Interviewer: The target is a STAS domain-containing protein from Sphingomonadales: MADRLLVAPSTLTVRTVFTFANQILADIADSPSLELDLTECEELDLAALQVISAARSHAFDVGKTLTLSQPAQGALRSVLDRAGFTSDLSPADVDFWFHGEYPQ

The starting antibody Fv is: VH: QVQLVQSGPEVKKPGTSMKISCKASGFTSTNIDIQWVRQARGQRLEWIGWIDIGDGETNYAQKFQERVTITRDMSTSTAYMELSSLRSEDTAVYYCAAMELTYIGELYWGQGTLVTVSS VL: DIQMTQSPSSLSASVGDRVTITCRASQSIIPILNWYQQKPGRAPKLLIYAASFLQSGVPSRFSGSGSGTDFTLTISSLQPEDFATYYCQQDYNLIYTFGQGTKLEIK

The predicted pose of the binder on its target:
Amino acid sequence: MADRLLVAPSTLTVRTVFTFANQILADIADSPSLELDLTECEELDLAALQVISAARSHAFDVGKTLTLSQPAQGALRSVLDRAGFTSDLSPADVDFWFHGEYPQ
Amino acid sequence: QVQLVQSGPEVKKPGTSMKISCKASGFTSTNIDIQWVRQARGQRLEWIGWIDIGDGETNYAQKFQERVTITRDMSTSTAYMELSSLRSEDTAVYYCAAMELTYIGELYWGQGTLVTVSS
Amino acid sequence: DIQMTQSPSSLSASVGDRVTITCRASQSIIPILNWYQQKPGRAPKLLIYAASFLQSGVPSRFSGSGSGTDFTLTISSLQPEDFATYYCQQDYNLIYTFGQGTKLEIK
């Protein structure tokens, strides 16, 4: 289980994503693991994917664990598909975004 | 094709104002952000401010807050930047740059507008 | 409030060399950090966005890396057309902060 849970706001777009990014940085600094809950996020775009991907890389670099509370679904799944993130998934990407199972 | 076209070069006297246009075309919506940046000869790029074409929201750098006004015409996707009380140190190339407010990394730059402030 | 410091301020290199330019942020950032190339009399050209993503149409010899406070632009095999000034730029709430630039001279 993650030591810390961070709930995303209802919108994660270019205008709102930087506040979320700063919260991720602070929580990663304070905990060995962080879980992101995107289930209430109704609007997100490529900027959100960029920030989450950068946070994933940062956590790895500092020896911390970053996970999603649920496999990507709804708005998150839709943006991943449209942005081409799902066209060539590695096993590690399937684990991160889809908890090991990429549904059609 | 996405394009940003700026108005032509200007020569101004100190104490006057200048106003530059930046017309954005080829975007899929009016949900775009227009950034204004300038560069004096041999200097780094200096951020001035931005405007959201869709709702008209603006943000200005503190240095320019009292002299700059950025406006837009949503129907033509055109932003305008007006700088008042011009000084010789305002001589620079002024750029606009745009992106859609749905993602980061696709920036489109205007061709630049040289503004020369001299007596 | 964030300052971006580049190093070196200038360098000379030969065609075919591997070149590394660094950028340090005054505080830790999520890497919304861009790299630009600017040639004299031209508008800046985006090379790398979000620290490591290559912009469409940019040659693959350009790469970016880094996180936190330290970021790097690498040119793996320098070409004559790479003569330019390179800037890092941080985007925070659509506020751009530019580094002071690194002038790359081809020798």

Designer: All structures here, and all verdicts on whether binding rises, falls or holds, are computed rather than measured.

Interviewer: Each chain is numbered sequentially, with H: and L: marking the antibody's heavy and light chains and no prefix for the target. The first candidate has isoleucine in place of L:Pro31, which rests on Ala54 from CDR-L1. Is that a gain or a loss?

Designer: Seemingly neither; the prediction is a wash, and the starting design remains the current lead. The variant cannot be placed reliably, so its contacts offer no explanation.

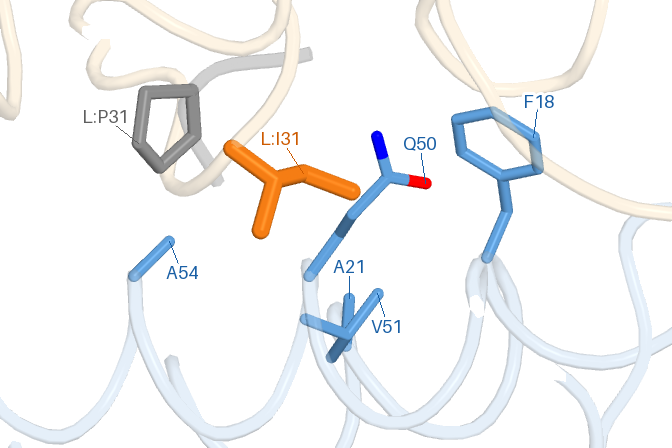
Isoleucine (orange) in place of L:Pro31 (gray), with target residues Phe18, Ala21, Gln50, Val51 and Ala54 in blue. The close-ups each come from a single predicted structure, whose polar contacts are dashed; a bond that most other predictions lack is treated as absent in the text.

Interviewer: Take phenylalanine in place of H:Leu101, which grazes Val14, Arg15 and Asp45 from CDR-H3, plus valine in place of L:Ile32, which lies against Phe18 from CDR-L1. Is that an upgrade?

Designer: No, a predicted downgrade, with no dependable pose. Valine may fall short of Phe18, or the new ring may crowd its neighbours, but the effects cannot be separated.

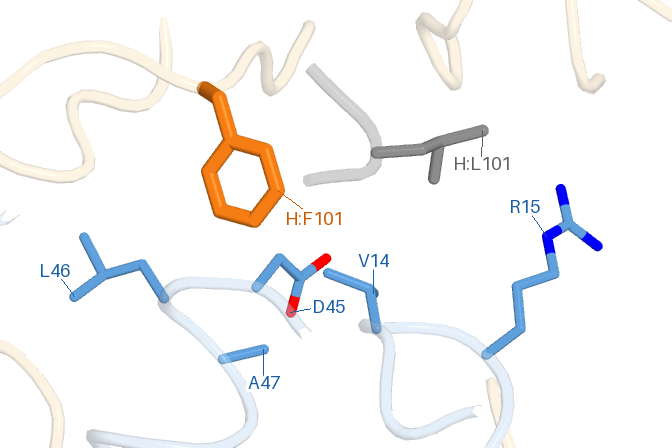
Phenylalanine in place of H:Leu101, overlaid on the earlier pose near Val14, Arg15 and Asp45.

Interviewer: In CDR-L1, L:Ile30 nestles among Ala21, Leu25, Val51 and Ala55. Which direction does binding move with lysine in its place?

Designer: Downward, as computed. No trustworthy pose emerges, but these helical residues are all nonpolar and would probably accommodate a charge poorly.

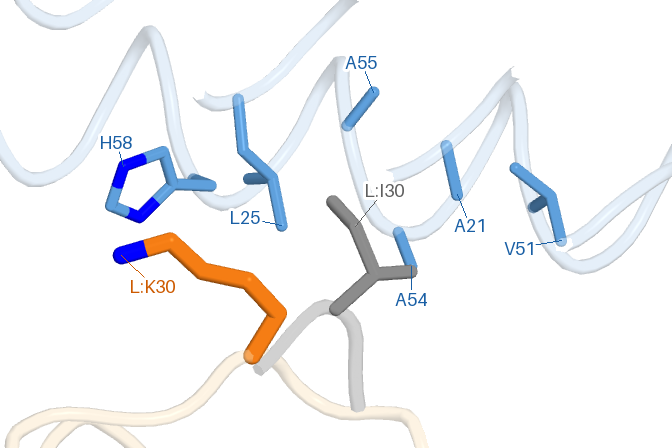
Lysine in place of L:Ile30, with Ala21, Leu25, Val51 and Ala55.

Interviewer: Its neighbour L:Ile29 has no consistent contact with the target. Is threonine in its place a gain or a loss?

Designer: A predicted gain, and this becomes the current lead. Threonine only brushes Leu25, but L:Ile30 adds Ile24 and Ala54, and L:Ile32 adds Ala47, while L:Pro31 leaves Ala54. The smaller side chain may help indirectly, by letting the loop settle differently.

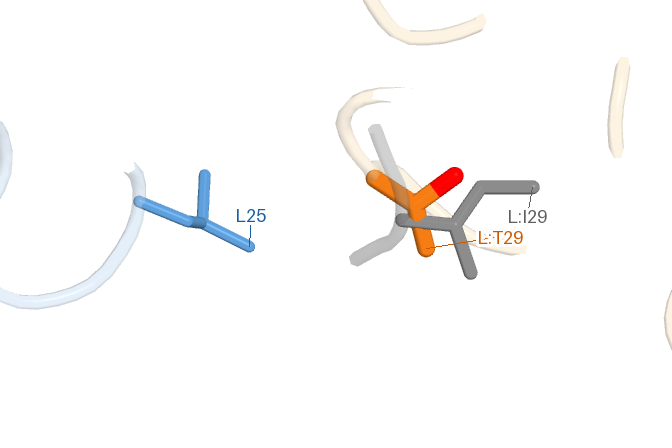
Threonine in place of L:Ile29, with Leu25.

Interviewer: In CDR-L3, L:Asp91 sits against Phe18. Is leucine in its place an upgrade?

Designer: Yes, a modelled upgrade, and it is carried forward. Leucine meets the same ring. A hydrocarbon probably suits that aromatic surface better than a carboxylate, which is costly to strip of water.

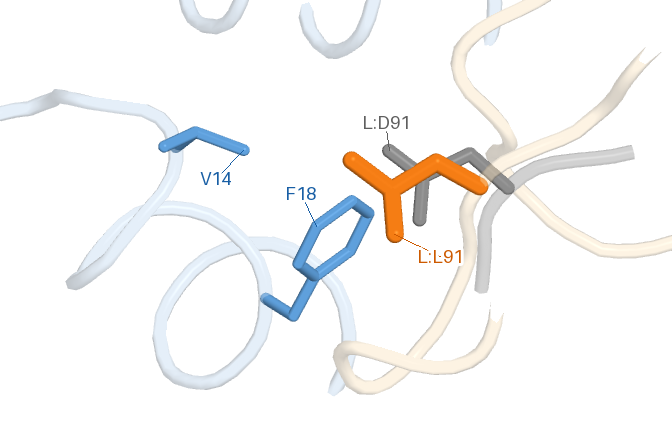
Leucine in place of L:Asp91, with Val14 and Phe18.

Interviewer: Now histidine in place of H:Leu101, which currently leans on Val14, and isoleucine in place of L:Tyr49, a framework residue against Leu46. Which way does binding move?

Designer: Nowhere; it is predicted to stay about flat, so neither swap is kept. Histidine skims Arg15 and Asp45, and isoleucine retains Leu46. H:Thr102 gains Glu43, and H:Ile104 gains Leu46 and Val79, perhaps offsetting the lost packing on Val14.

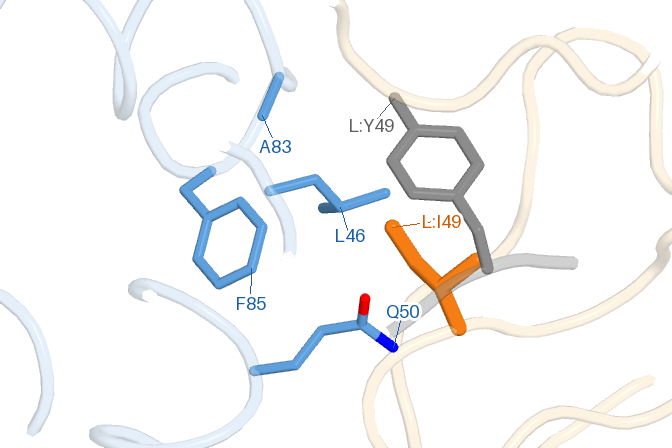
Isoleucine in place of L:Tyr49, with Leu46, Gln50, Ala83 and Phe85.

Interviewer: In CDR-H3, consider phenylalanine in place of H:Tyr103, which hardly reaches Arg82, and serine in place of H:Ile104, which presses against it. Gain or loss?

Designer: A large predicted gain, and both swaps enter the current lead. Phenylalanine settles against Val79, Arg82 and Ala83, while serine makes no lasting contact. L:Ile30 trades Val51 for Ala21 and His58, and L:Tyr92 also reaches Ala21. Shedding the hydroxyl may let the ring occupy a largely nonpolar patch, with serine making room, but the credit belongs to the pair.

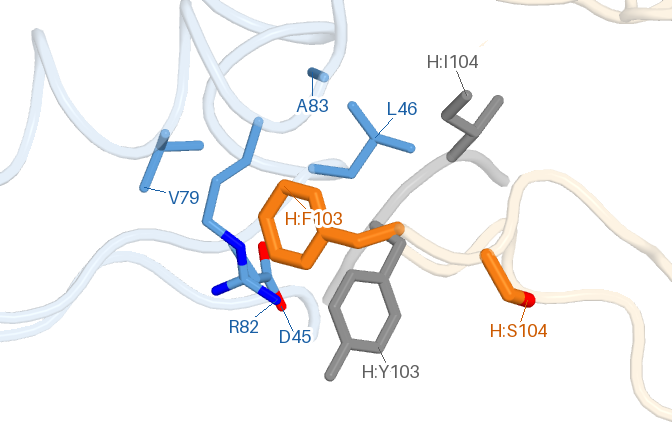
Phenylalanine and serine in place of H:Tyr103 and H:Ile104, with the old binder overlaid on the new pose near Leu46, Val79, Arg82 and Ala83.

Interviewer: L:Ile32 now touches Ala47, Gln50 and Val51. Is proline in its place an upgrade?

Designer: No, a steep downgrade in the prediction, without a reliable pose. Proline has less reach and constrains the backbone, so it may both remove packing and distort the loop.

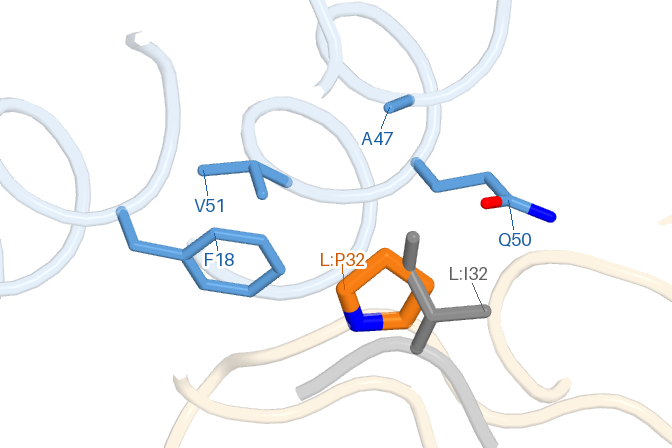
Proline in place of L:Ile32, with Phe18, Ala47, Gln50 and Val51.

Interviewer: This candidate has tryptophan in place of both H:Glu57, a CDR-H2 residue salt-bridged to Arg15, and L:Leu91, which rests on Phe18. Where does binding go?

Designer: Downward, by the calculation. H:Trp57 lies against Arg15, and L:Trp91 spans Val14, Phe18 and Ala47. H:Trp50 gains Val14, and H:Thr102 gains a backbone hydrogen bond to Arg82. However, Arg15 loses its salt bridges to both H:Glu57 and H:Asp33, L:Tyr92 leaves Ala21, and L:Leu94 leaves Val14. The added bulk probably fails to repay those losses, though neither swap is isolated.

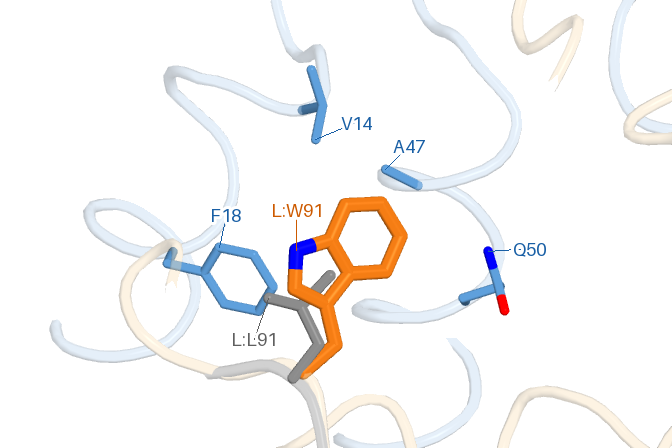
Tryptophan in place of L:Leu91, with Val14, Phe18, Ala47 and Gln50.

Interviewer: In CDR-L3, L:Asn93 hydrogen-bonds to Asn22. Is phenylalanine in its place a gain or a loss?

Designer: A loss, as modelled. The ring covers Phe18, Thr19 and Asn22 but cannot supply that bond. L:Ile30 exchanges His58 for Val51, L:Ile32 loses Val51, and L:Tyr92 loses Ala21. Asn22 seems better served by a hydrogen-bonding partner.

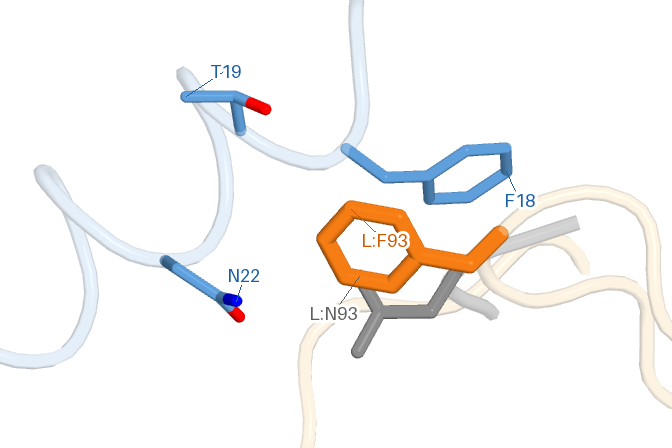
Phenylalanine in place of L:Asn93, with Phe18, Thr19 and Asn22.

Interviewer: Suppose aspartate goes in place of that same L:Asn93, with alanine in place of H:Glu100, which touches Val14 from CDR-H3 and sits near the like-charged Asp45. An upgrade?

Designer: No, a large predicted downgrade. Alanine has no stable contact, aspartate only grazes Phe18 and Asn22, and L:Ile30 again exchanges His58 for Val51. Losing the packing and the hydrogen bond may outweigh any relief from charge repulsion, but either swap could be responsible.

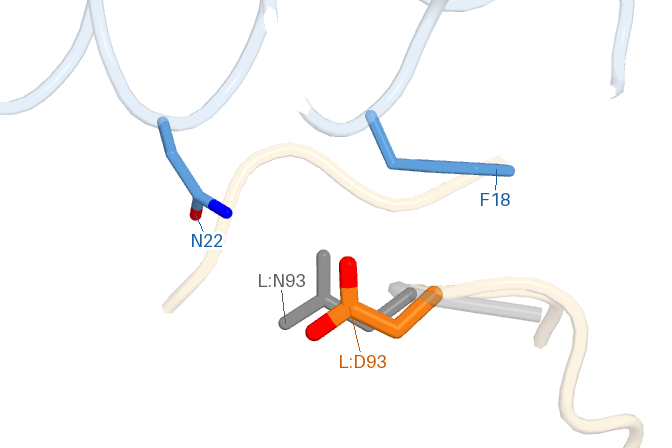
Aspartate in place of L:Asn93, with Phe18 and Asn22.

Interviewer: Next is serine in place of L:Tyr49, now against Gln50, with phenylalanine in place of L:Tyr92. That CDR-L3 tyrosine contacts Phe18, Ala21 and Asn22, hydrogen-bonding to Asn22. Which direction does binding take?

Designer: Downward, in the prediction. Serine hydrogen-bonds to Gln50, while phenylalanine touches Phe18, Asn22 and Leu25 without the bond to Asn22. The cost could come from the missing ring at one site, the missing hydroxyl at the other, or both.

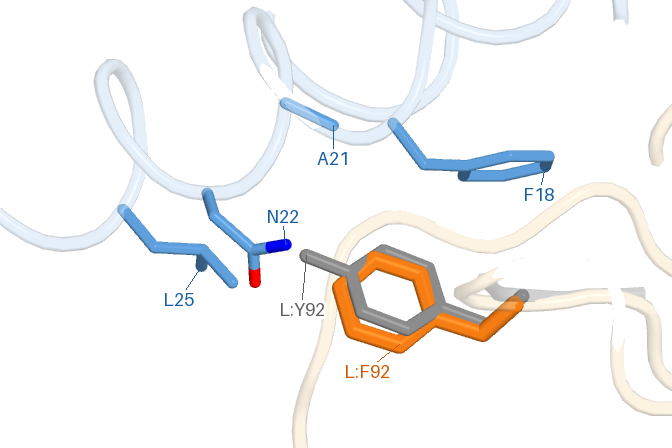
Phenylalanine in place of L:Tyr92, with Phe18, Ala21, Asn22 and Leu25.

Interviewer: In the current lead, L:Ile30 fits among Ala21, Ile24, Leu25, Ala54, Ala55 and His58. Is threonine in its place a gain or a loss?

Designer: A heavy computed loss. Threonine keeps only Leu25, Ala54 and Ala55. The framework's L:Ser67 also leaves Ser57, L:Tyr92 leaves Ala21, and L:Asn93 loses its bond to Asn22. A smaller, more polar side chain probably underfills this pocket and loosens nearby contacts.

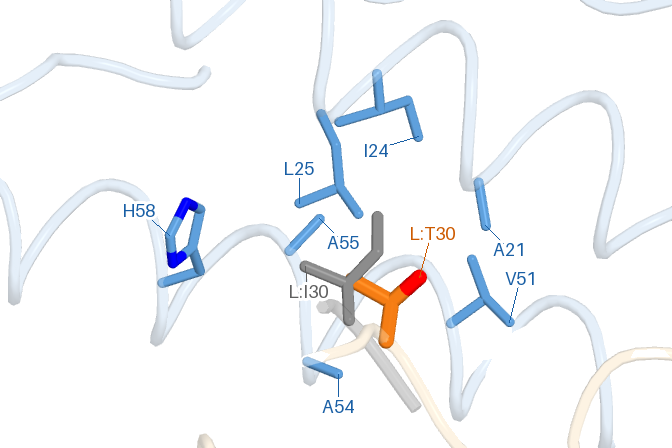
Threonine in place of L:Ile30, with Ala21, Ile24, Leu25, Ala54, Ala55 and His58.

Interviewer: In that same pocket, is leucine in place of L:Ile30 an upgrade?

Designer: No, a modelled downgrade. Leucine keeps all of isoleucine's partners and adds Val51, but L:Ile32 loses Val51 and L:Ser67 loses Ser57. With size and greasiness so similar, the position of the branch appears to matter.

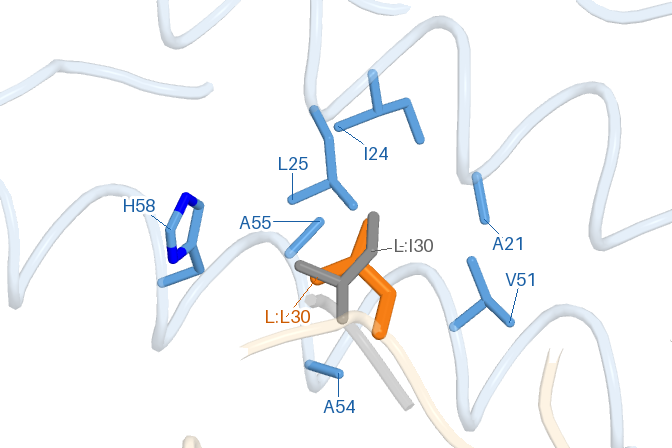
Leucine in place of L:Ile30, with Ala21, Ile24, Leu25, Val51 and His58.

Interviewer: Here is tyrosine in place of H:Phe103, which lies on Val79, Arg82 and Ala83. With it come proline in place of L:Thr29, now against Leu25, and asparagine in place of L:Leu94, which covers Val14, Arg15 and Phe18 from CDR-L3. Which way does binding move?

Designer: Sharply downward, as predicted. Tyrosine leaves phenylalanine's patch for Leu46, proline touches Leu25 and His58, and asparagine merely skims leucine's partners. The restored hydroxyl may keep the ring out of the patch, although the accompanying swaps leave the cause uncertain.

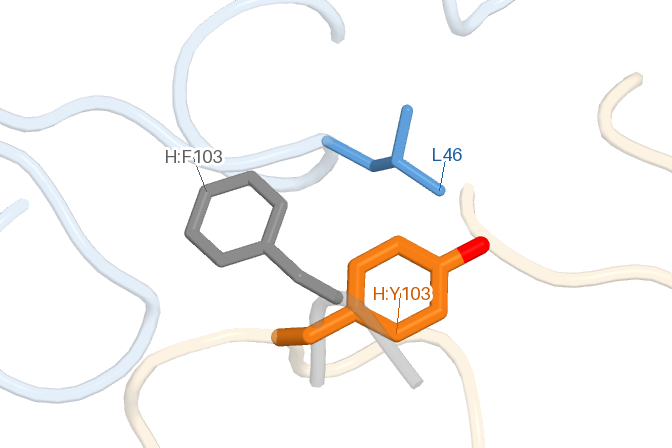
Tyrosine in place of H:Phe103, with the old binder overlaid on the new pose near Leu46.

Interviewer: Take proline in place of L:Thr29 again, beside Leu25. Add isoleucine in place of L:Pro31, which just brushes Ala54, and aspartate in place of L:Leu94, on Val14, Arg15 and Phe18. Gain or loss?

Designer: A predicted gain, and all three join the current lead. The pose shifts: proline meets Leu25 and His58, L:Ile31 makes a backbone hydrogen bond to Gln50, and aspartate only grazes leucine's partners. H:Phe103 bonds backbone to backbone with Leu46, which L:Ala50 now touches too. L:Ile30 gives up Ile24 and His58 for Val51, and H:Glu57 loses its salt bridge to Arg15. The new backbone bonds may outweigh those losses, but no single swap can take the credit.

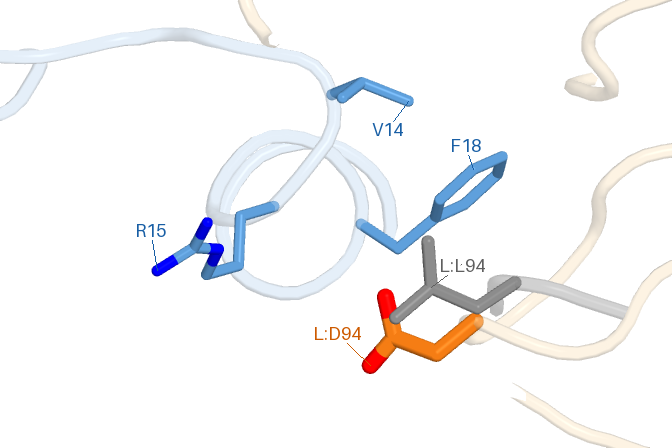
Aspartate in place of L:Leu94, with Val14, Arg15 and Phe18.

Interviewer: L:Ile32 now sits among Phe18, Ala47, Gln50 and Val51. Is leucine in its place an upgrade?

Designer: No, a computed downgrade. Leucine holds only Ala47, which suggests that isoleucine's branching near the backbone fits this site better.

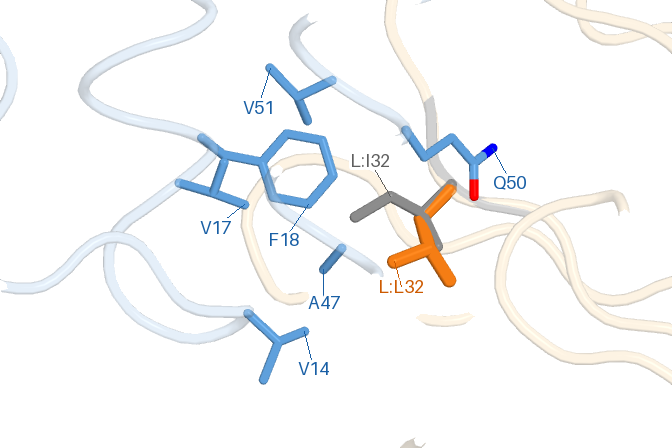
Leucine in place of L:Ile32, with Phe18, Ala47, Gln50 and Val51.

Interviewer: Which design comes out best overall?

Designer: The one carrying H:Phe103, H:Ser104, L:Pro29, L:Ile31, L:Leu91 and L:Asp94. It is predicted to bind far better than the start, and its interface is modelled with confidence: VH: QVQLVQSGPEVKKPGTSMKISCKASGFTSTNIDIQWVRQARGQRLEWIGWIDIGDGETNYAQKFQERVTITRDMSTSTAYMELSSLRSEDTAVYYCAAMELTFSGELYWGQGTLVTVSS VL: DIQMTQSPSSLSASVGDRVTITCRASQSPIIILNWYQQKPGRAPKLLIYAASFLQSGVPSRFSGSGSGTDFTLTISSLQPEDFATYYCQQLYNDIYTFGQGTKLEIK

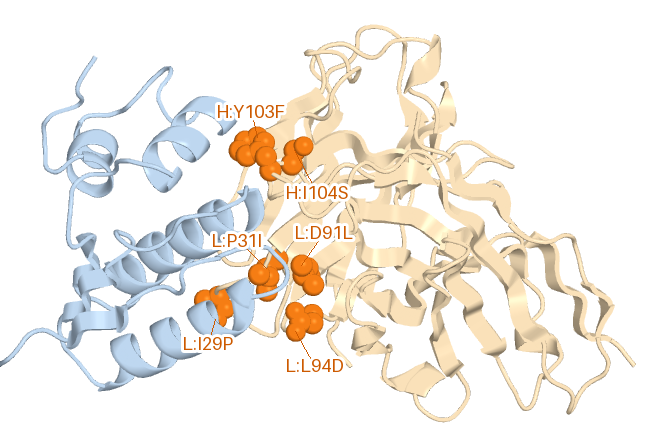
The whole final complex, with the target pale blue, the binder pale orange and side chains that differ from the start as orange spheres.

Interviewer: What does this target want from a binder?

Designer: The predictions favor closely fitted nonpolar side chains against its helices. L:Ile30 fills the pocket around Ala21, Leu25, Val51 and Ala55, and L:Ile32 spans Phe18, Ala47, Gln50 and Val51. Phe18 is better paired with L:Leu91 than with aspartate. H:Phe103, introduced together with the small H:Ser104, covers Leu46, Val79, Arg82 and Ala83, while L:Tyr49, L:Ala50 and L:Phe53 also gather around Leu46.

Around that core, the favored design has specific polar partners: L:Asn93 for Asn22, H:Asp33 for Arg15, L:Ser67 for Ser57, and backbone hydrogen bonds to Gln50 and Leu46.

The predictions discourage charge or a small polar residue at L:Ile30, proline at L:Ile32, and even leucine at either. Candidates that give up a hydrogen bond to Asn22, or both salt bridges to Arg15, also fare worse, though often with several swaps involved. Touching more of the target is not enough: the favored side chains fit while leaving their neighbours well placed.